The target is a SnoaL-like domain-containing protein from Pseudomonadota.

Target sequence: MNDLERLSAERACEKIVKQFAIFNDLGELEKLANLFVEDGSFARPLDPENPTVGRSEILAMLEARAPRLSRHIMTNIVIDVEGPDEARGISYVSFLSTTDVEAARPVAAEAQLFVGEYHDRFVRMPEGWRLKSRKGSMTLILNS

Starting nanobody, numbered sequentially along the chain: EVQLVESGGGLVQAGGSLRLSCVASGITSRLEYMAWYRQPPGNERDWVATIAGSYKIYADSVKGRFTVSRDNAKNTLYLQMNSLEPEDTATYYCWDFQHNIWGQGTLVTVSS

The structures and binding effects described here, however plausible, are predictions rather than measurements.

In the first trial, the reference (the best design so far) is the starting nanobody. Its CDR2 Ser54 grazes target Leu46 and Pro48, while its CDR3 Phe97 packs against target Arg68 and Phe114 and hydrogen-bonds to Arg68 through its backbone. What affinity change is expected from S54N with F97V?

Result: A large predicted decrease, with no reliable pose. Valine may be too small to replace the ring, though S54N could also contribute.

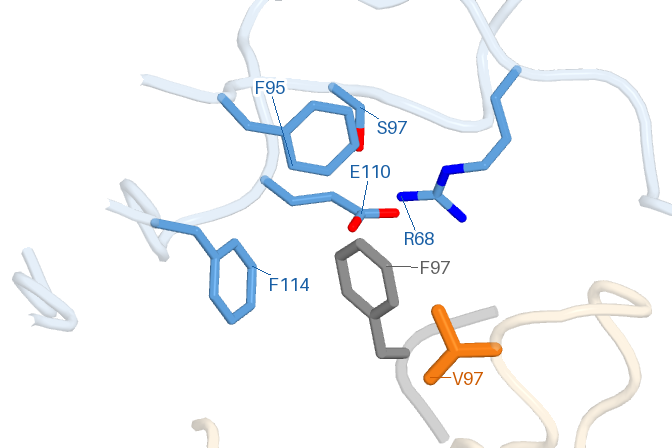
F97V beside target Arg68 and Phe114, with the old side chain gray, the new one orange and target residues blue. Each close-up shows one of several predicted models, with close polar atoms joined by dashes; a bond that most other predictions lack is treated as absent in the text.

Suppose the budget covers only variants predicted to bind better. Does Y33R with Y55L qualify? Binder Tyr33, in CDR1, rests on target Leu46, Phe114 and Ile141. Binder Tyr55, in CDR2, lies against target Leu46, Pro48 and Met138 and hydrogen-bonds to the Met138 backbone.

Result: It doesn't; predicted binding drops sharply, and the placement is uncertain. Removing two rings and introducing a charge probably suits this hydrophobic patch poorly.

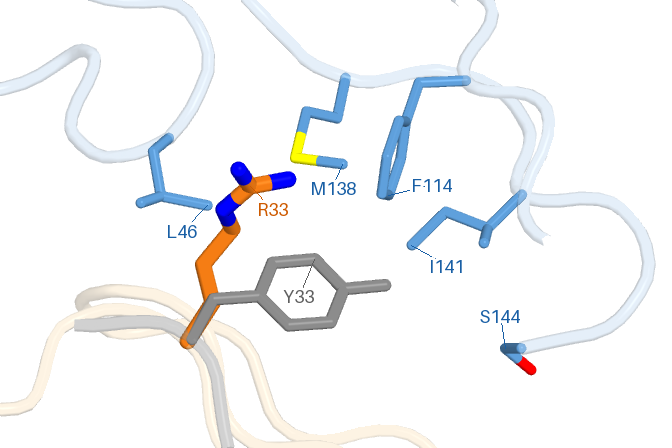
Y33R, overlaid on the reference pose, near target Leu46, Phe114 and Ile141.

True or false: E32R, Y33N and G53R together strengthen predicted binding. Binder Glu32, in CDR1, forms a salt bridge with target Arg44 and touches Leu46, which the binder's Tyr33 also contacts and its CDR2 Gly53 brushes.

Result: False; modelled binding is far weaker, with no convincing pose. Arginine at 32 may repel target Arg44, while asparagine at 33 offers little hydrophobic surface.

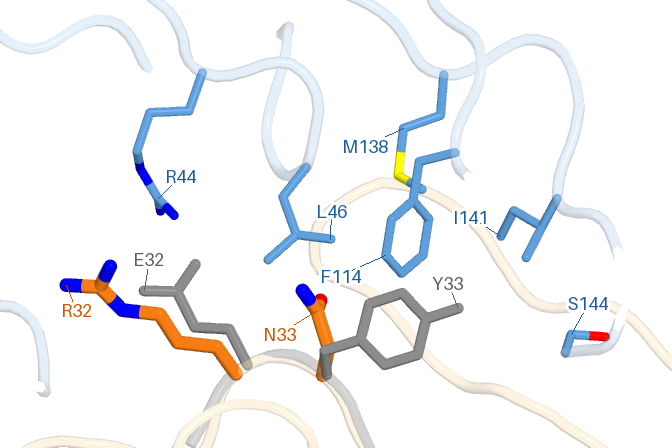
Y33N and E32R, overlaid on the reference pose, near target Arg44, Leu46 and Phe114.

Imagine a binder that differs from the reference only by E32K and T50H. Its Glu32 loses the charge that pairs with target Arg44, and its CDR2 Thr50, which skims target Ser144, gives way to a ring. How would affinity compare?

Result: Much lower predicted affinity, without a dependable pose. Charge reversal is again a suspect, though histidine might also crowd position 50.

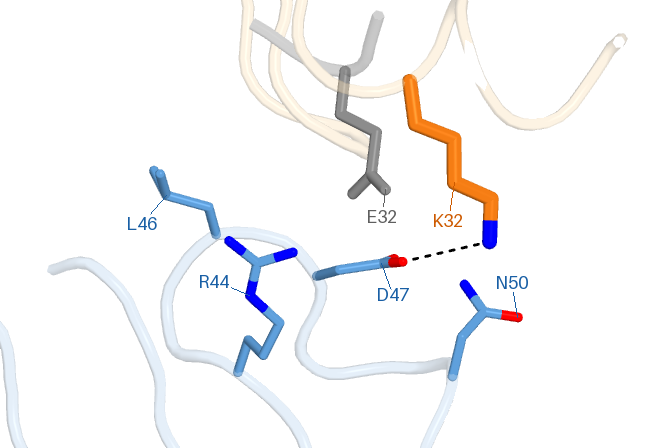
E32K near target Arg44, Leu46 and Asp47.

What is expected from Y33F with A52V? Binder Tyr33 sits on the target's hydrophobic patch, and binder Ala52, in CDR2, only just reaches target Leu46.

Result: A predicted decrease. The pose is too uncertain to show whether the missing hydroxyl or the branched valine is responsible.

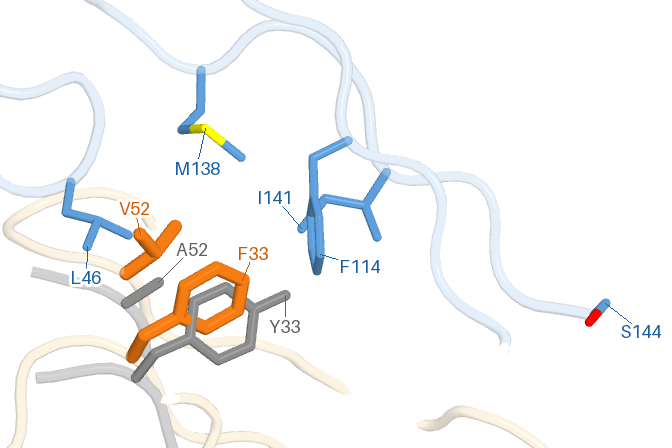
Y33F and A52V near target Leu46, Phe114 and Ile141.

Would T50S with F97Y earn a place in the budget? Binder Thr50 has only slight contact with target Ser144, whereas binder Phe97 lies against target Arg68 and Phe114.

Result: It would; predicted binding goes up, and both mutations enter the reference. Binder Tyr97 keeps the old contacts, reaches target Leu46, and adds hydrogen bonds to Arg68 and Ser97. Binder Ser50 merely brushes target Asn143. Elsewhere, binder Tyr33 gains a hydrogen bond to Asn143, and binder Arg30 and Glu32 settle against target Asn50 and Arg44, respectively. The new hydroxyl at 97 is a plausible cause, although it is not tested alone.

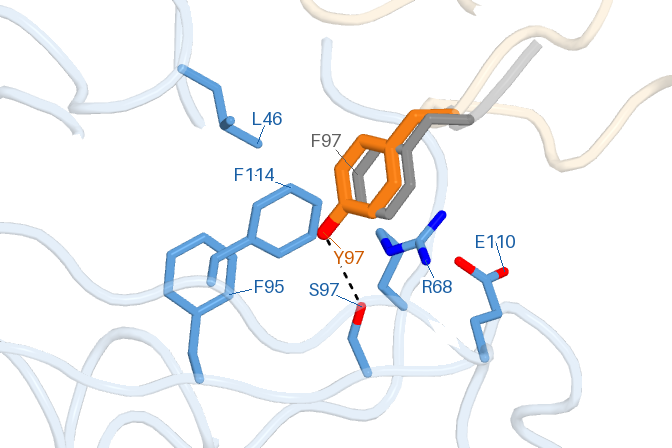
F97Y among target Leu46, Arg68, Ser97 and Phe114.

True or false: S54N with I57F improves predicted binding. In the updated reference, binder Ser54 hydrogen-bonds to target Glu49, and binder Ile57, in CDR2, packs against target Ile141.

Result: False; computed binding falls steeply, and no trustworthy pose emerges. Asparagine may disturb the serine's hydrogen bonds, or phenylalanine may be too bulky.

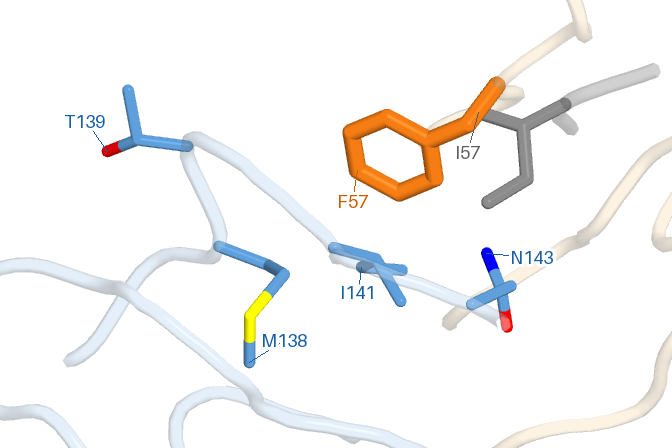
I57F near target Met138, Ile141 and Asn143.

How would a version carrying G53N, Y55W and Q98E compare? Binder Gly53 grazes target Glu49, and binder Tyr55 contacts target Pro48 and Met138, hydrogen-bonding to the latter's backbone. Binder Gln98, in CDR3, lightly touches target Ala66, Arg68 and Thr99.

Result: Much higher predicted affinity, so all three mutations are carried forward. Binder Asn53 hydrogen-bonds to target Asp47, and binder Glu98 to the backbone of target Ala66, each also packing against its partner. Binder Trp55 gives up the tyrosine's hydrogen bond but covers target Met138 and Ile141. The contacts recently gained by binder Arg30, Glu32 and Tyr33 disappear. A broader hydrophobic ring and new polar anchors probably outweigh these losses, but their shares cannot be separated.

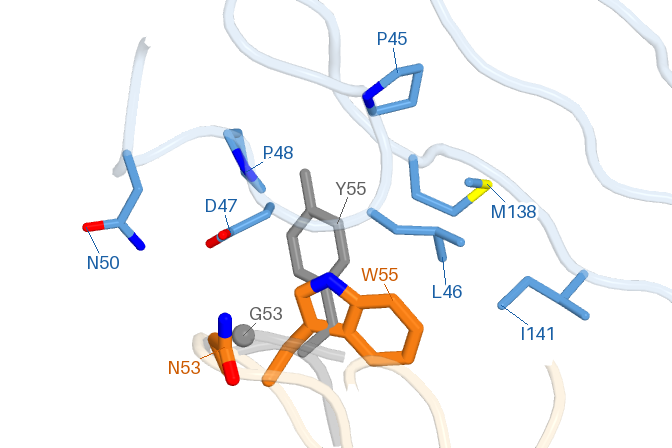
Y55W and G53N near target Asp47, Met138 and Ile141.

What change is expected from S29W, A52L and I57Q? All three binder positions make only glancing contact: CDR1 Ser29 with target Ala64, Ala52 with target Leu46, and Ile57 with target Ile141 and Asn143.

Result: A predicted decrease. Binder Trp29 finds no stable partner, although Leu52 packs against target Leu46 and Met138, and Gln57 hydrogen-bonds to target Asn143. Binder Arg30 and Tyr33 also gain contacts, but binder Asn53 loses its hold on target Asp47. That loss may offset the gains, though the contacts do not clearly explain the decline.

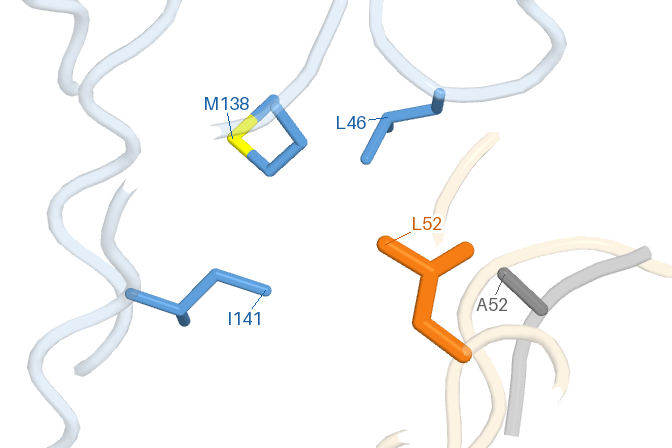
A52L near target Leu46, Met138 and Ile141.

Do E32L, S50Q and N53Y together merit funding? Binder Glu32 pairs with target Arg44 and rests on Leu46 and Asp47. Binder Ser50 brushes target Asn143, and binder Asn53 hydrogen-bonds to target Asp47.

Result: They don't; predicted binding is far poorer, and the pose is unresolved. Leucine cannot form the salt bridge, and the larger residues at 50 and 53 may not fit.

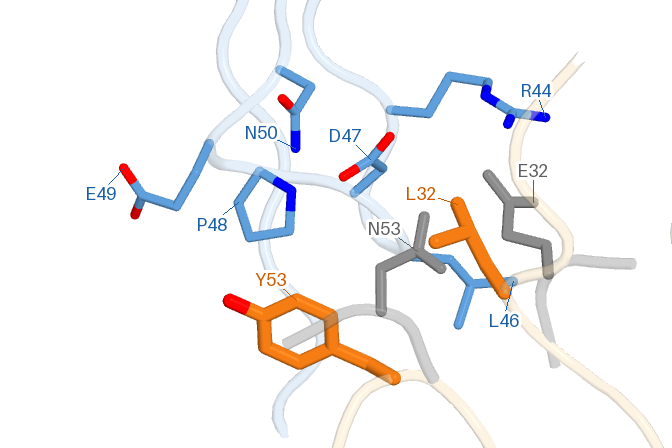
E32L and N53Y near target Arg44, Leu46 and Asp47.

True or false: W95S with N100K tightens predicted binding. In the binder's CDR3, Trp95 packs against target Gln112, and Asn100 hydrogen-bonds to target Thr99 and Glu110.

Result: False; expected binding weakens greatly, with no reliable placement. Lysine could in principle pair with Glu110, but losing the tryptophan's bulk or the asparagine's compact hydrogen bonding may cost more.

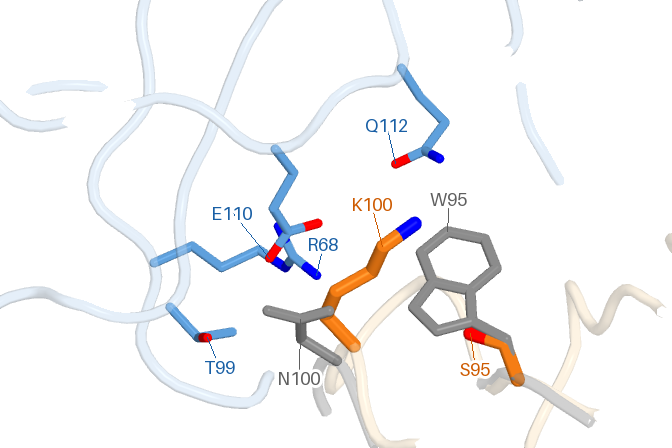
N100K and W95S, overlaid on the reference pose, near target Thr99, Glu110 and Gln112.

Picture the reference with R30H, E32R and Y97H. Its CDR1 Arg30 lies against the like-charged target Arg44, with which its Glu32 pairs. Its Tyr97 contacts target Leu46, Arg68 and Phe114 and hydrogen-bonds to target Ser97. How would affinity compare?

Result: Lower predicted affinity. Binder His30 makes no lasting contact. Binder Arg32 forms a salt bridge with target Asp47 but sits near the positive Arg44. Binder His97 keeps target Arg68 and Phe114 while losing Leu46 and Ser97. The replacement salt bridge apparently cannot make up for the repulsion and lost contacts.

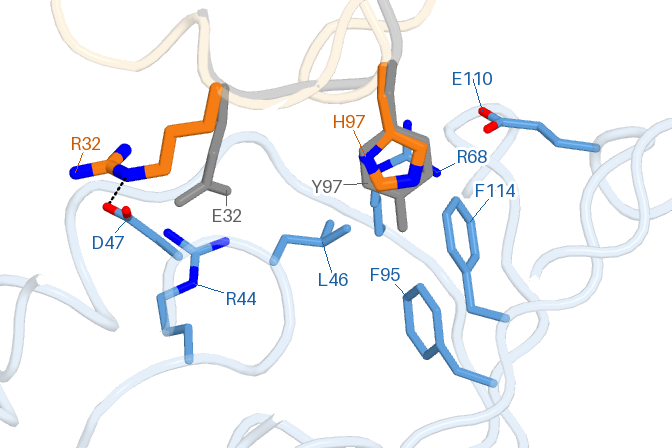
Y97H and E32R near target Arg44, Asp47, Arg68 and Phe114.

What is the expected effect of Y33N with N100I? Binder Tyr33 covers target Leu46, Phe114 and Ile141, while binder Asn100 bonds to target Thr99 and Glu110.

Result: A large predicted decrease, with no credible pose. Both mutations look mismatched, putting a polar residue on a hydrophobic surface and a hydrophobic one among polar partners.

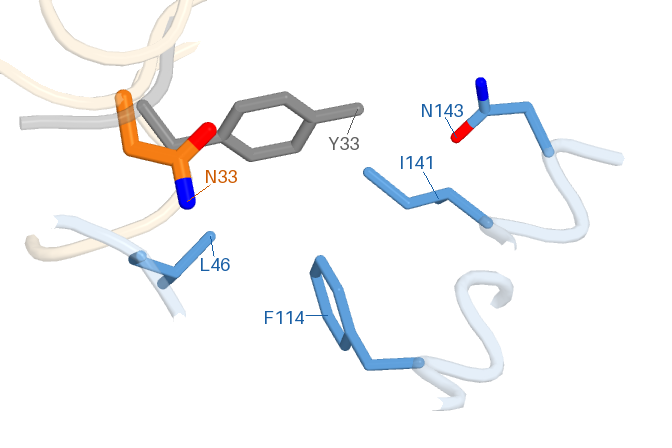
Y33N, overlaid on the reference pose, near target Leu46, Phe114 and Ile141.

On the same budget, does I57P with Y97R qualify? Binder Ile57 skims target Ile141 and Asn143, and binder Tyr97 nestles against target Leu46, Arg68 and Phe114.

Result: It doesn't; predicted binding goes far down, and the placement is doubtful. Arginine may be repelled by target Arg68, and proline may distort the binder's backbone.

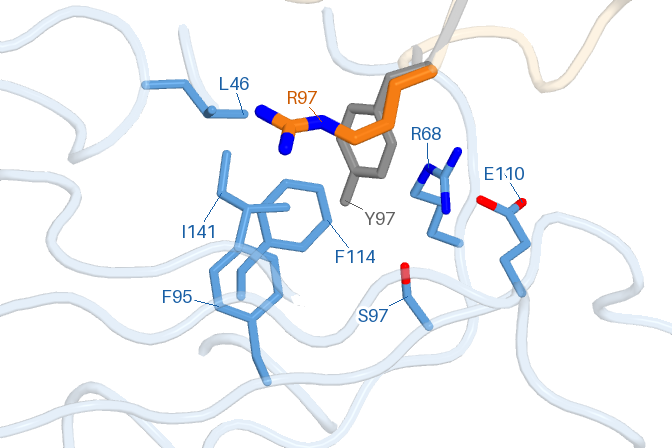
Y97R, overlaid on the reference pose, near target Arg68, Ser97 and Phe114.

True or false: Y33F, Y97F and E98Q raise predicted affinity. Binder Tyr33 packs on the hydrophobic patch, binder Tyr97 hydrogen-bonds to target Ser97, and binder Glu98 to the target Ala66 backbone.

Result: False; modelled binding is much weaker. Binder Phe33 keeps the same packing, and Phe97 even adds contact with target Phe95. However, the hydrogen bonds to target Ser97 and Ala66 vanish, and binder Asn53 no longer packs against target Asp47. Ring packing alone seems insufficient, though no single mutation can be blamed.

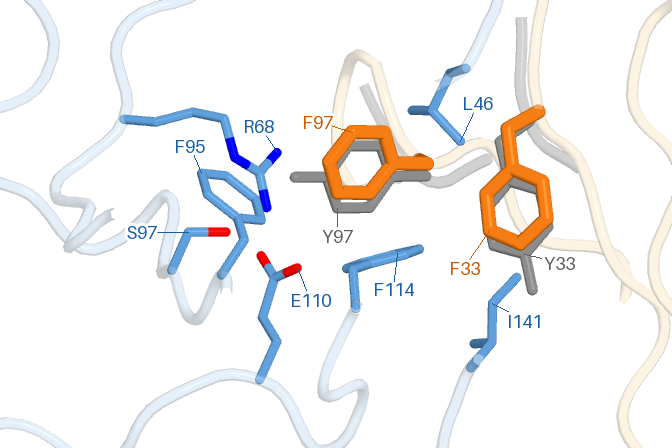
Y97F and Y33F near target Leu46, Phe95, Ser97 and Phe114.

How would a binder differing only by Y33G and S54Y fare? In the reference, Tyr33 rests on target Leu46, Phe114 and Ile141, and Ser54 just brushes target Pro48 and Glu49.

Result: Far lower predicted affinity, with no settled pose. Glycine probably leaves the hydrophobic patch uncovered, and a ring at 54 may crowd the target's loop.

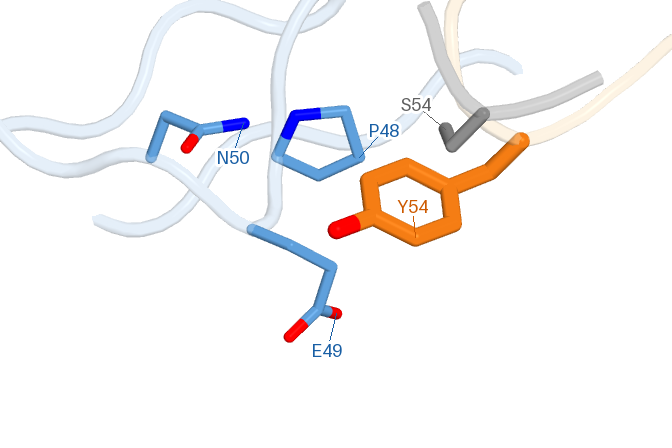
S54Y near target Pro48, Glu49 and Asn50.

What affinity change is expected from S50I with Y97L? Binder Ser50 grazes target Asn143, while binder Tyr97 combines ring packing with a hydrogen bond to target Ser97.

Result: A large predicted decrease, and the pose is unreliable. Leucine supplies neither the flat ring nor the hydroxyl, and isoleucine may be too large at 50.

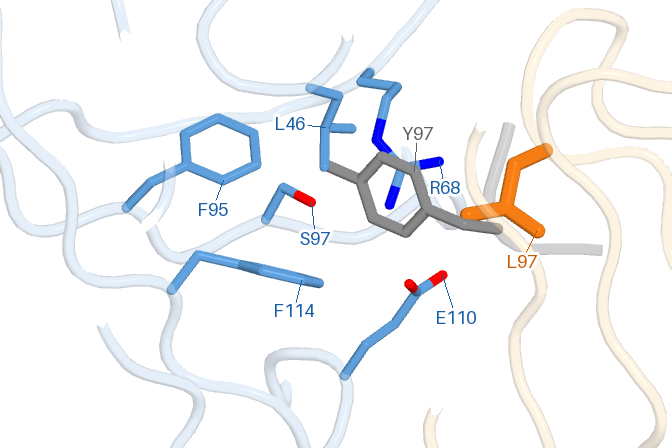
Y97L near target Arg68, Ser97 and Phe114.

The best design overall carries T50S, G53N, Y55W, F97Y and Q98E. It has a confidently modelled interface and is predicted to bind far better than the starting nanobody.

Final sequence: EVQLVESGGGLVQAGGSLRLSCVASGITSRLEYMAWYRQPPGNERDWVASIANSWKIYADSVKGRFTVSRDNAKNTLYLQMNSLEPEDTATYYCWDYEHNIWGQGTLVTVSS

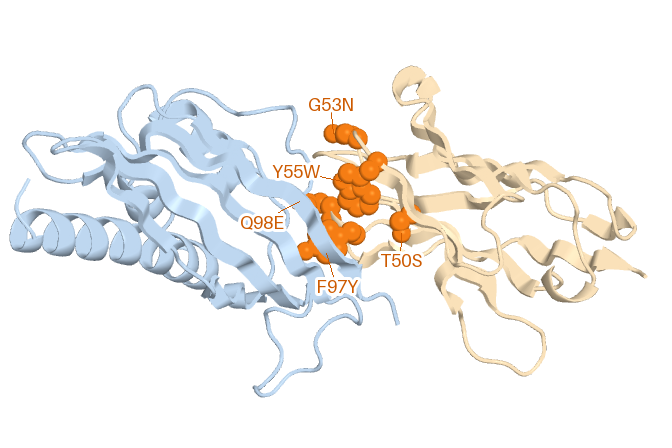
The final complex, with the target pale blue, the binder pale orange and the side chains that differ from the start as orange spheres.

The predictions favor aromatic side chains over this target's hydrophobic surface: binder Tyr33 on Leu46, Phe114 and Ile141, binder Trp55 on Met138 and Ile141, and binder Tyr97 on Leu46, Arg68 and Phe114, with its hydroxyl reaching target Ser97. Binder Trp95 and framework Tyr37 hold target Gln112, and framework Trp47 rests on target Asn143.

Around these rings, they favor well-matched polar partners: an acid at binder position 32 for target Arg44, asparagine at 53 for Asp47, glutamate at 98 for the Ala66 backbone, and asparagine at 100 for Thr99 and Glu110.

They disfavor replacing the binder's tyrosines at 33 and 97, placing positive charges opposite target Arg44 or Arg68, and enlarging binder positions 50, 52 and 54. Because every trial combines mutations, these preferences are inferred from patterns rather than established one residue at a time.